Side-chain replacements in a nanobody against methylmalonyl-CoA epimerase

An arginine on a strand of the target, methylmalonyl-CoA epimerase, stands out in this site because it lies close to an arginine of the binder, despite their like charges. The rest of the site mixes acidic, basic and hydrophobic side chains.

Target sequence: MIKGVDQIAIAVKDLEQAKRFYGEVLGLPMVHTEVLEEERVKVALFKVGQVEIELLEGIGEENPVAKFLAKRGEGLHHISLEVEDLEGTLVRLEKAGVPLIDKVPRKGASGTMVAFLHPQGCHGVLIELVEKRAG

Starting nanobody: QVQLQESGGGLVQAGGSLRLSCAASGYISNIDETGWYRQAPGKEREFVAAIDSGGSTKYADSVKGRFTISRDNAKNTVYLQMNSLKPEDTAVYYCAALWEIGIYARLYWGQGTQVTVSS

Structure prediction before any mutation:
């Protein structure tokens, strides 16, 4: 079951410049920053209530964020929704005919497990499901 | 979903050659670019070479003139011909595929193959 909106992810050309805007100009606290090597992306997370704004900058040219920027420019990349049982949710969605990008969970930021739904089945929006680790 | 299977790694003396293969399976029609990365012990994973769907190639400066990337579309396989190997080429070599989904993309990795170049 979906527990709520976890993150709103924004593709940016320059992570350090964007950090200054969200942190200094908008006054949001930065709560995490990380390099996700398997995604070839640098991320920074800013807290807004119970939701995080996730800024994404690609590493080099051969990564998903760089491809997005080339086609669309800076902007909203995806929305992350928290779930309690990611593997079970993916099985249920696939049975219901929902197209999946990731049929098997992958590691995300901060040790989470994640999986993307195919935007074709989500009205053109890239939706990520995220499971927080047991703690 | 895409699966990548590397092969061709091994032990070779300096000056020798190896050819790595990366066979792609699954939903491969949307692969925009396939390439190779490598990671030596204690170092970050670095780009080596890539070939796109149109056949254009890119190489890291450290391997230009020694390595050649190519593709066999009938076999859905990408090759990395590595000549004039040096001990500094020792690393785990990973195949990577950039799968395009409209304005989005997904990066898939193989499990890696060890290349060891002895002096």
């Amino acid at each position: 079951m979906i527990k709520g909106v976890d993150q709103i992810a924004i593709a940016v050309k320059d992570l350090e410049q964007a950090k200054r805007f969200y942190g200094e100009v908008l006054g949001l606290p930065m709560v995490h920053t990380e390099v996700l090597e398997e995604e070839r992306v640098k991320v920074a997370l800013f807290k807004v209530g119970q939701v995080e704004i996730e800024l994404l900058e690609g590493i080099g040219e051969e990564n998903p964020v760089a491809k997005f920027l080339a086609k669309r420019g800076e902007g909203l990349h995806h929305i992350s929704l928290e779930v309690e049982d990611l593997e079970g949710t993916l099985v249920r969605l696939e049975k219901a005919g929902v197209p999946l990008i990731d049929k098997v969970p992958r590691k995300g930021a901060s040790g989470t497990m994640v999986a993307f739904l195919h935007p074709q089945g989500c009205h053109g929006v890239l939706i990520e499901l995220v499971e927080k680790r047991a703690g | 979903q895409v699966q990548l299977q590397e092969s061709g790694g091994g032990l070779v003396q300096a000056g020798g050659s190896l050819r790595l293969s990366c066979a792609a399976s699954g939903y491969i029609s949307n692969i925009d670019e396939t390439g190779w990365y490598r990671q030596a012990p204690g170092k970050e994973r670095e780009f080596v070479a890539a070939i796109d769907s149109g056949g254009s190639t890119k190489y890291a400066d450290s391997v230009k003139g020694r390595f050649t990337i190519s593709r066999d579309n009938a076999k859905n396989t990408v090759y990395l011909q590595m000549n004039s190997l040096k001990p500094e080429d020792t690393a785990v070599y990973y195949c990577a595929a950039l799968w395009e989904i409209g304005i989005y993309a997904r990066l898939y990795w193989g499990q890696g193959t060890q290349v060891t170049v002895s002096s």

Every structure and binding effect here comes from computed models of the complex, with nothing measured. Numbering runs sequentially along each chain, without an antibody scheme. Each mutant makes one replacement in the incumbent, the best binder so far.

1. The binder's Ile103, in the CDR3 loop, rests against the target's helical Phe68 and Lys71. Does Ile103His enhance predicted binding? Result: No, it greatly reduces it. The mutant has no reliable placement on the target. A rigid, polar ring may fit poorly against this helix.

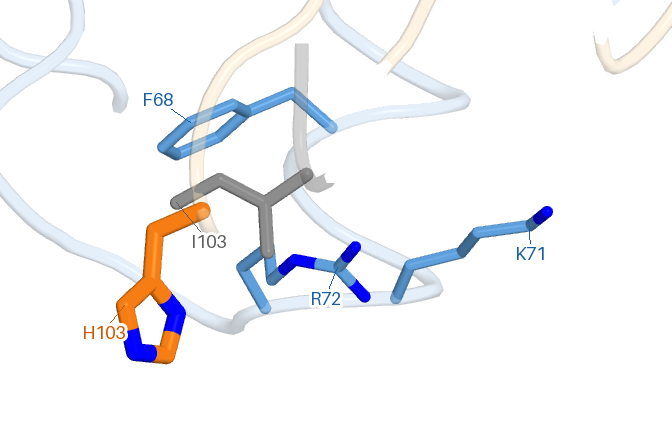
Ile103His, with the old side chain gray, the new one orange, and target Phe68, Lys71 and Arg72 blue. Throughout, dashed lines are the polar contacts of just the one model drawn; the description keeps to bonds found in a majority of the models.

2. Leu107 in CDR3 touches target Arg40 and Pro64, and its backbone hydrogen-bonds to target Arg106. Is it true that Leu107Ala is predicted to bind more poorly? Result: Yes, far more poorly. No dependable arrangement emerges, perhaps because a methyl group cannot fill the space leucine leaves.

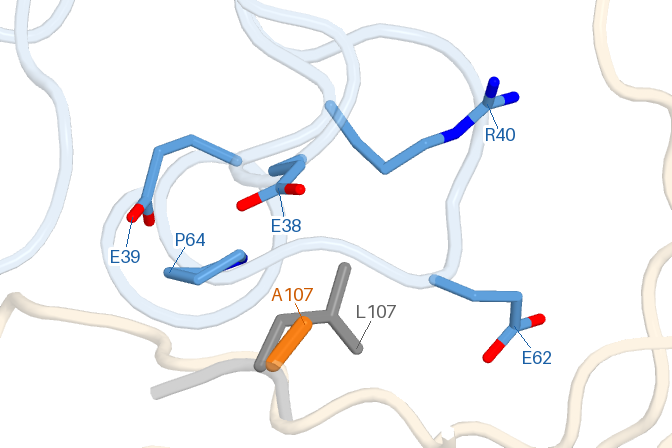
Leu107Ala, overlaid on the earlier design's pose, near target Glu39, Arg40 and Pro64.

3. Glu33 in CDR1 sits near another negative charge, target Glu62. Is modelled binding increased, decreased or unchanged by Glu33Asn? Result: Sharply decreased. The binder's position becomes uncertain. Removing a repulsion would ordinarily help, so the contacts do not explain this.

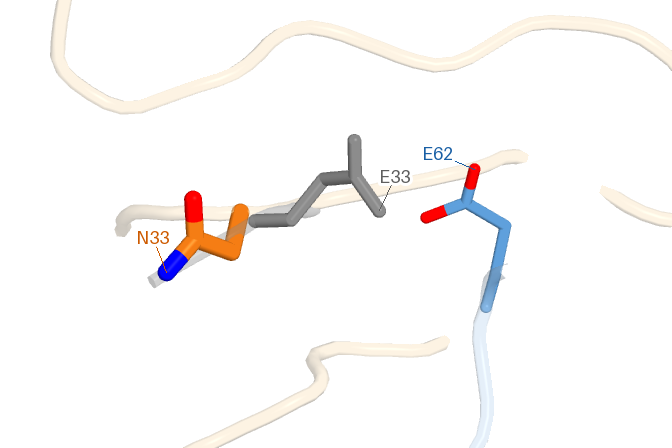
Glu33Asn, overlaid on the earlier design's pose, near target Glu62.

4. The binder's Ile101, in CDR3, lies against the target's Ile101, His118 and Pro119. How does Ile101Tyr alter the computed interaction? Result: It is diminished. The new contacts cannot be trusted, but tyrosine may be too long or too polar for this largely nonpolar patch.

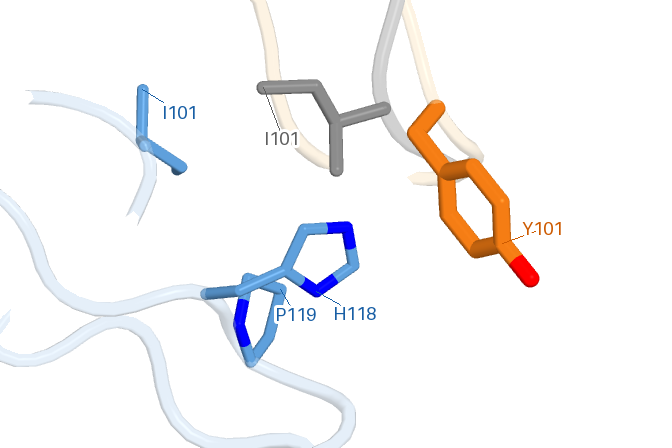
Ile101Tyr, overlaid on the earlier design's pose, near target Ile101, His118 and Pro119.

5. Gly102 in CDR3 makes a backbone hydrogen bond to target Lys71. Is Gly102Asp enhancing, neutral or detrimental for predicted affinity? Result: Strongly enhancing, and this mutant becomes the incumbent. The backbone bond persists, while binder Asp32 loses its salt bridge to target Lys67. No new contact explains the gain; aspartate may restrain the loop or complement the helix's positive charge.

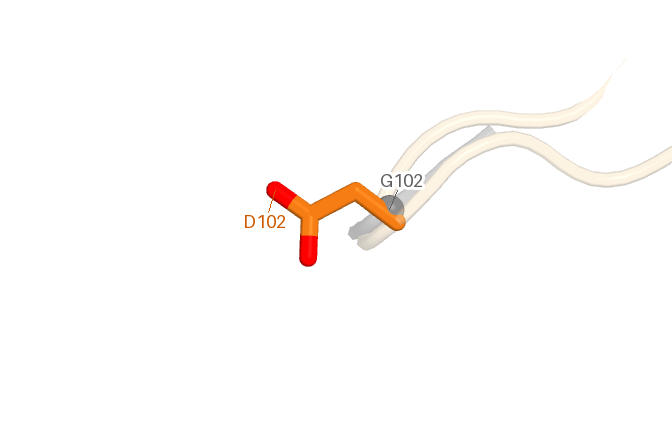
Gly102Asp, with no target residue close enough to be drawn.

6. Leu98 in CDR3 meets target Asn63, Pro64 and Lys67, where a loop enters a helix. If we introduce Leu98Trp, does predicted binding go down? Result: Yes, it drops steeply. No convincing complex forms in the model, which suggests too little room for the double ring.

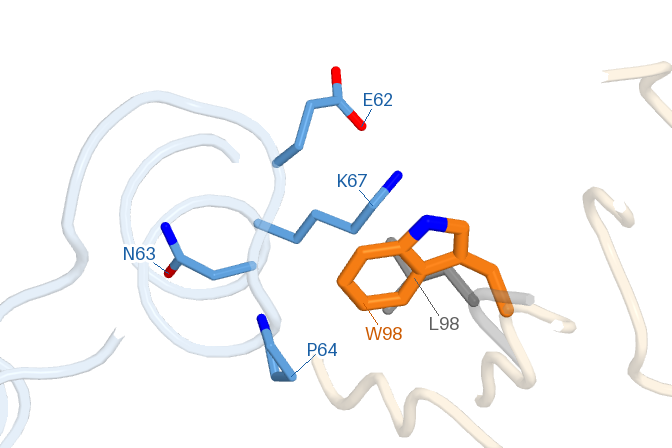
Leu98Trp beside target Glu62, Asn63, Pro64 and Lys67.

7. Consider the same leucine, against target Asn63, Pro64 and Lys67. Does Leu98Val enhance modelled binding? Result: No, it reduces it. Valine touches target Glu62 and Lys67 but misses Asn63 and Pro64. With both a larger and a smaller residue faring worse, leucine's reach seems well matched.

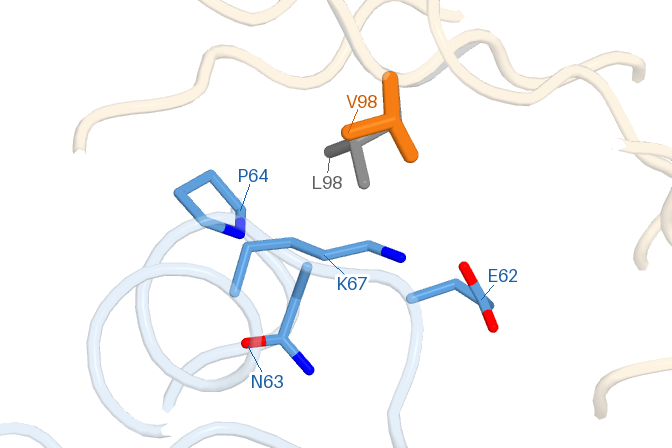
Leu98Val beside target Glu62, Asn63, Pro64 and Lys67.

8. In the incumbent, Ile103 contacts target Phe68, Lys71 and Arg72. Would you expect Ile103Asp to bind more poorly? Result: No, predicted binding is comparable, and the incumbent stays. Aspartate leaves Phe68, still touches both basic residues and forms a salt bridge with Arg72. The charge pair plausibly offsets the lost hydrophobic contact.

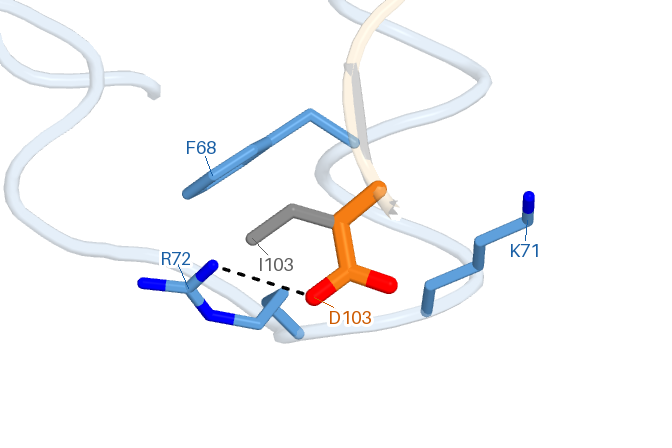
Ile103Asp beside target Phe68, Lys71 and Arg72.

9. Binder Leu107 now nestles among target Glu39, Arg40 and Pro64, keeping its backbone bond to target Arg106. Does Leu107His leave computed binding increased, decreased or unchanged? Result: Greatly decreased. The mutant cannot be placed with confidence. Histidine is roughly leucine's size, so shape and nonpolar character probably matter too.

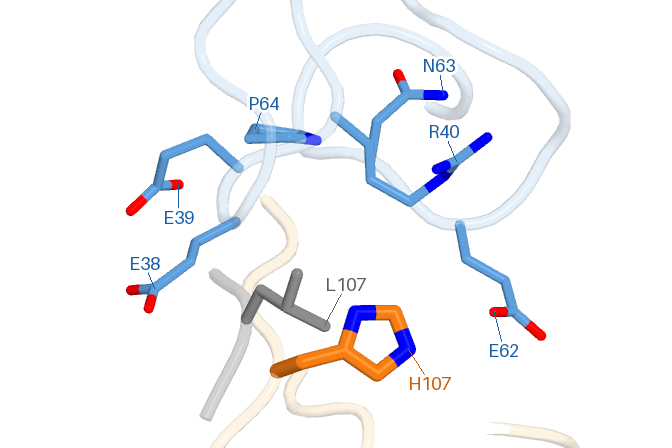
Leu107His beside target Glu39, Arg40 and Pro64.

10. Return to binder Ile103, against target Phe68, Lys71 and Arg72. How does Ile103Trp alter the predicted interaction? Result: It is much diminished. Tryptophan keeps those partners and reaches target Pro119 and Leu126. However, binder Tyr104 loses target Phe68 and Pro119 while gaining target Ile101, and binder Arg45 leaves target Glu37. As with histidine, a ring seems unwelcome, here apparently crowding its neighbor.

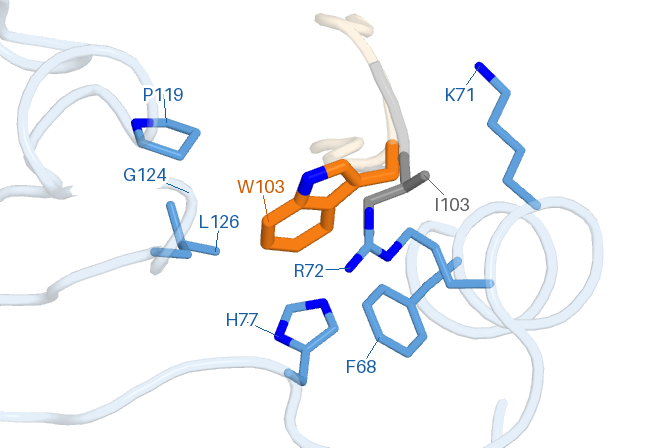
Ile103Trp beside target Phe68, Lys71, Arg72, Pro119 and Leu126.

11. The binder's Arg106, in CDR3, forms salt bridges with target Glu39 and Asp102 and lies against target Ile101, Phe116 and Arg106, the arginine we began with. Is Arg106Lys enhancing, neutral or detrimental for modelled affinity? Result: Severely detrimental. Lysine retains only target Asp102 and the like-charged Arg106, and binder Leu107 loses its backbone bond. Charge alone seems insufficient: spanning both acids probably takes arginine's broad, flat guanidinium group.

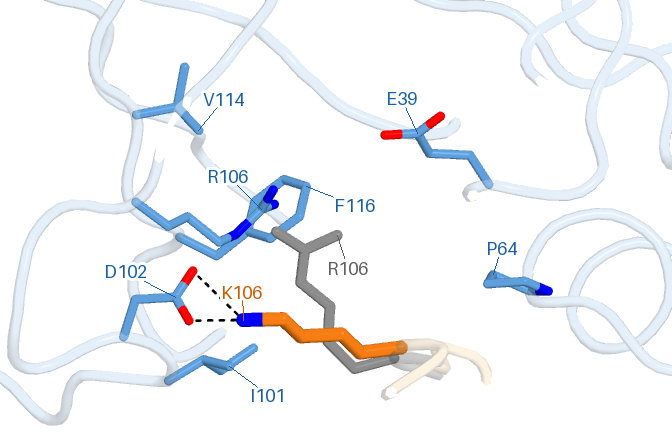
Arg106Lys beside target Glu39, Asp102, Arg106 and Phe116.

12. Stay with binder Arg106, bridging target Glu39 and Asp102. If we introduce Arg106Val, does computed binding go down? Result: Yes, it falls sharply. Short and uncharged, valine only grazes target Pro64, Ile101 and Arg106. Binder Leu107 again loses its backbone bond, and binder Glu44 approaches the like-charged target Glu37. New hydrogen bonds from binder Gln1 and Tyr104 to the target backbone apparently cannot replace the salt bridges.

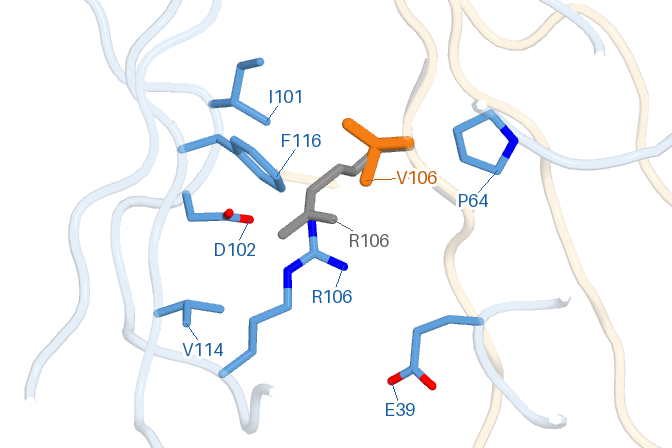
Arg106Val beside target Glu39, Pro64, Ile101, Asp102 and Arg106.

13. Binder Leu107 holds target Glu39, Arg40 and Pro64 by its side chain and target Arg106 by its backbone. Does Leu107Tyr enhance predicted binding? Result: No, it reduces it. Tyrosine instead meets target Glu62, Asn63 and Lys67, while the binder's framework Tyr37 moves from target Arg40 to Glu62. The ring seems to force a rearrangement because it cannot occupy leucine's place.

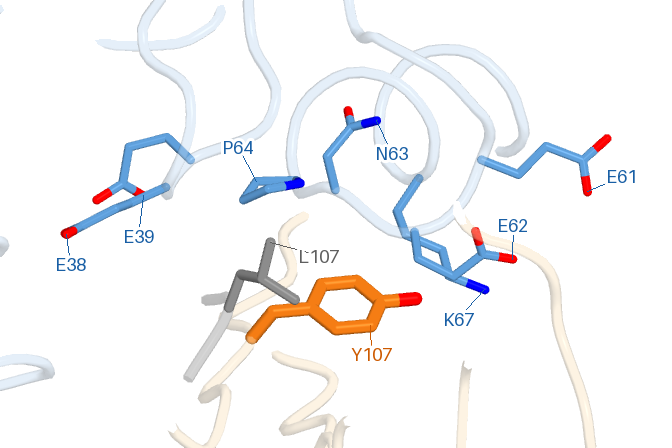
Leu107Tyr beside target Glu62, Asn63, Pro64 and Lys67.

14. Tyr108 in CDR3 only brushes target Ile101, Asp102 and Arg106. Is it true that Tyr108Thr is predicted to bind more poorly? Result: Yes, by a wide margin. Threonine makes no lasting target contact. Despite gains elsewhere, binder Arg106 loses target Glu39 and Ile101, and binder Ile103 loses target Lys71. The tyrosine may therefore brace the loop for its neighbors.

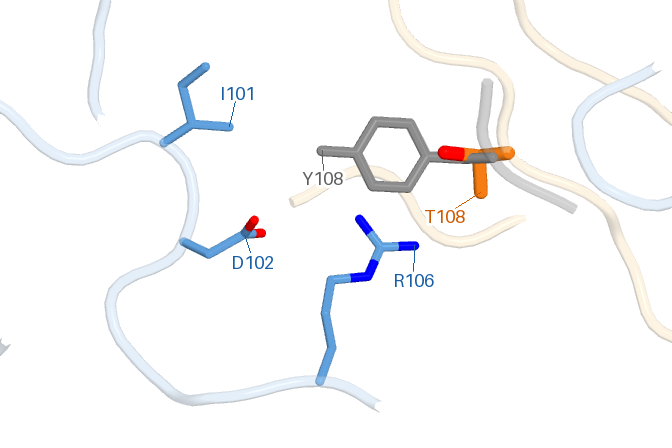
Tyr108Thr beside target Ile101, Asp102 and Arg106.

15. Recall that binder Arg106 pairs with target Glu39 and Asp102 and leans on target Phe116. Is modelled binding increased, decreased or unchanged by Arg106Ser? Result: Heavily decreased. The model gives no trustworthy placement. Serine presumably lacks both the reach and the charge to join the acids.

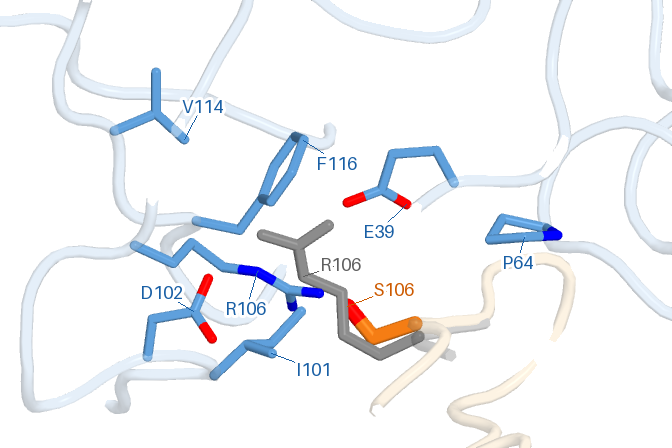
Arg106Ser beside target Glu39, Asp102, Arg106 and Phe116.

16. Binder Leu107 touches target Pro64 and the oppositely charged pair Glu39 and Arg40. How does Leu107Glu alter the computed interaction? Result: It is greatly diminished. The binding geometry is unresolved. Any attraction to Arg40 may be outweighed by the cost of burying a carboxylate near Glu39.

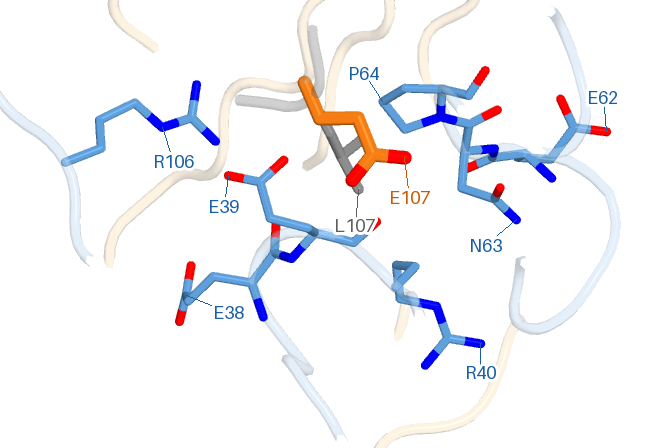
Leu107Glu, overlaid on the earlier design's pose, near target Glu39, Arg40 and Pro64.

17. Binder Glu33 still faces the like charge of target Glu62. Is Glu33Ser enhancing, neutral or detrimental for predicted affinity? Result: Enhancing, and it joins Gly102Asp in the incumbent. Serine hydrogen-bonds to Glu62, and binder Asp32 regains its salt bridge with target Lys67. Since asparagine also removes the charge yet fares badly, albeit without Gly102Asp, the small hydroxyl's fit probably matters.

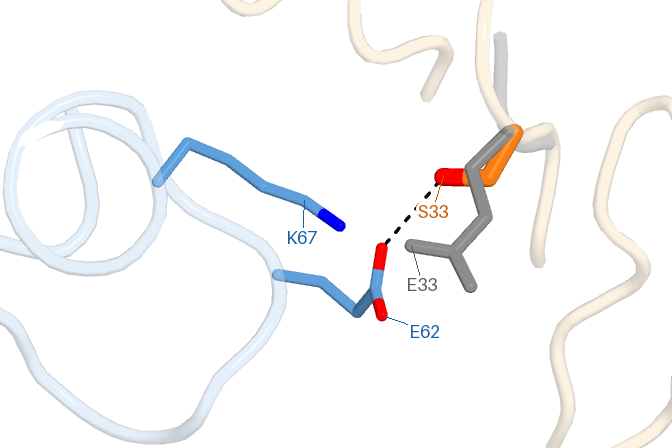
Glu33Ser beside target Glu62 and Lys67.

18. Glu100 in CDR3 forms a salt bridge with target Lys71. If we introduce Glu100Tyr, does modelled binding go down? Result: Yes, it drops a long way. Tyrosine lies against target Asn63, Pro64 and Lys67 instead. Binder Asp102 and Ile103 also lose Lys71, and binder Arg106 loses target Glu39, suggesting that the original salt bridge positions much of the loop.

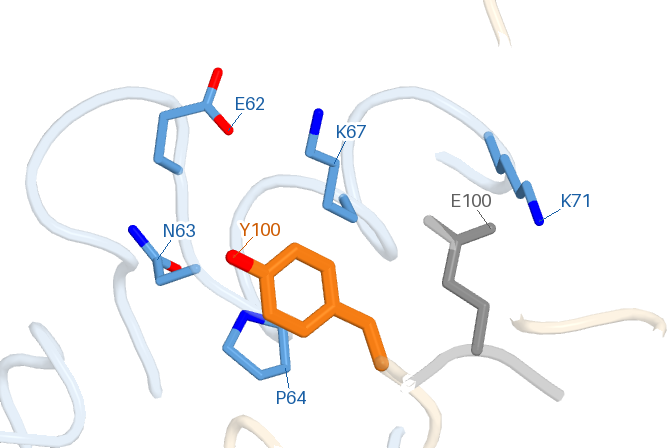
Glu100Tyr beside target Asn63, Pro64, Lys67 and Lys71.

The best design overall is Glu33Ser+Gly102Asp. It is predicted to bind far better than the start, although its modelled interface carries only moderate confidence.

Final sequence: QVQLQESGGGLVQAGGSLRLSCAASGYISNIDSTGWYRQAPGKEREFVAAIDSGGSTKYADSVKGRFTISRDNAKNTVYLQMNSLKPEDTAVYYCAALWEIDIYARLYWGQGTQVTVSS

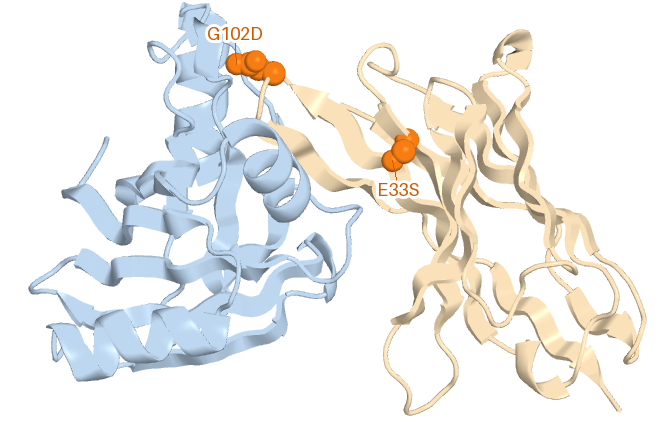
The whole final complex, with the target pale blue, the binder pale orange and the Glu33Ser+Gly102Asp side chains as orange spheres.

What, then, does this target want? The predictions favor an interface carried by CDR3, with arginine at binder position 106 spanning target Glu39 and Asp102, leucines at 98 and 107 around target Pro64, and isoleucine at 101 against target Pro119. Near the target's basic helix they favor glutamate at binder position 100, aspartate at 102, and either isoleucine or aspartate at 103. Serine at 33 suits target Glu62, and tyrosine at 108 is preferred despite its slight contact. Binder Tyr104 and framework Tyr37, Arg45 and Trp109 also make contacts, but no replacement tests them.

The predictions disfavor rings at binder positions 98, 100, 101, 103 and 107, shorter side chains at 98, 106, 107 and 108, an acid at 107, and asparagine at 33. A new contact seems worth little when it costs the neighboring residues theirs.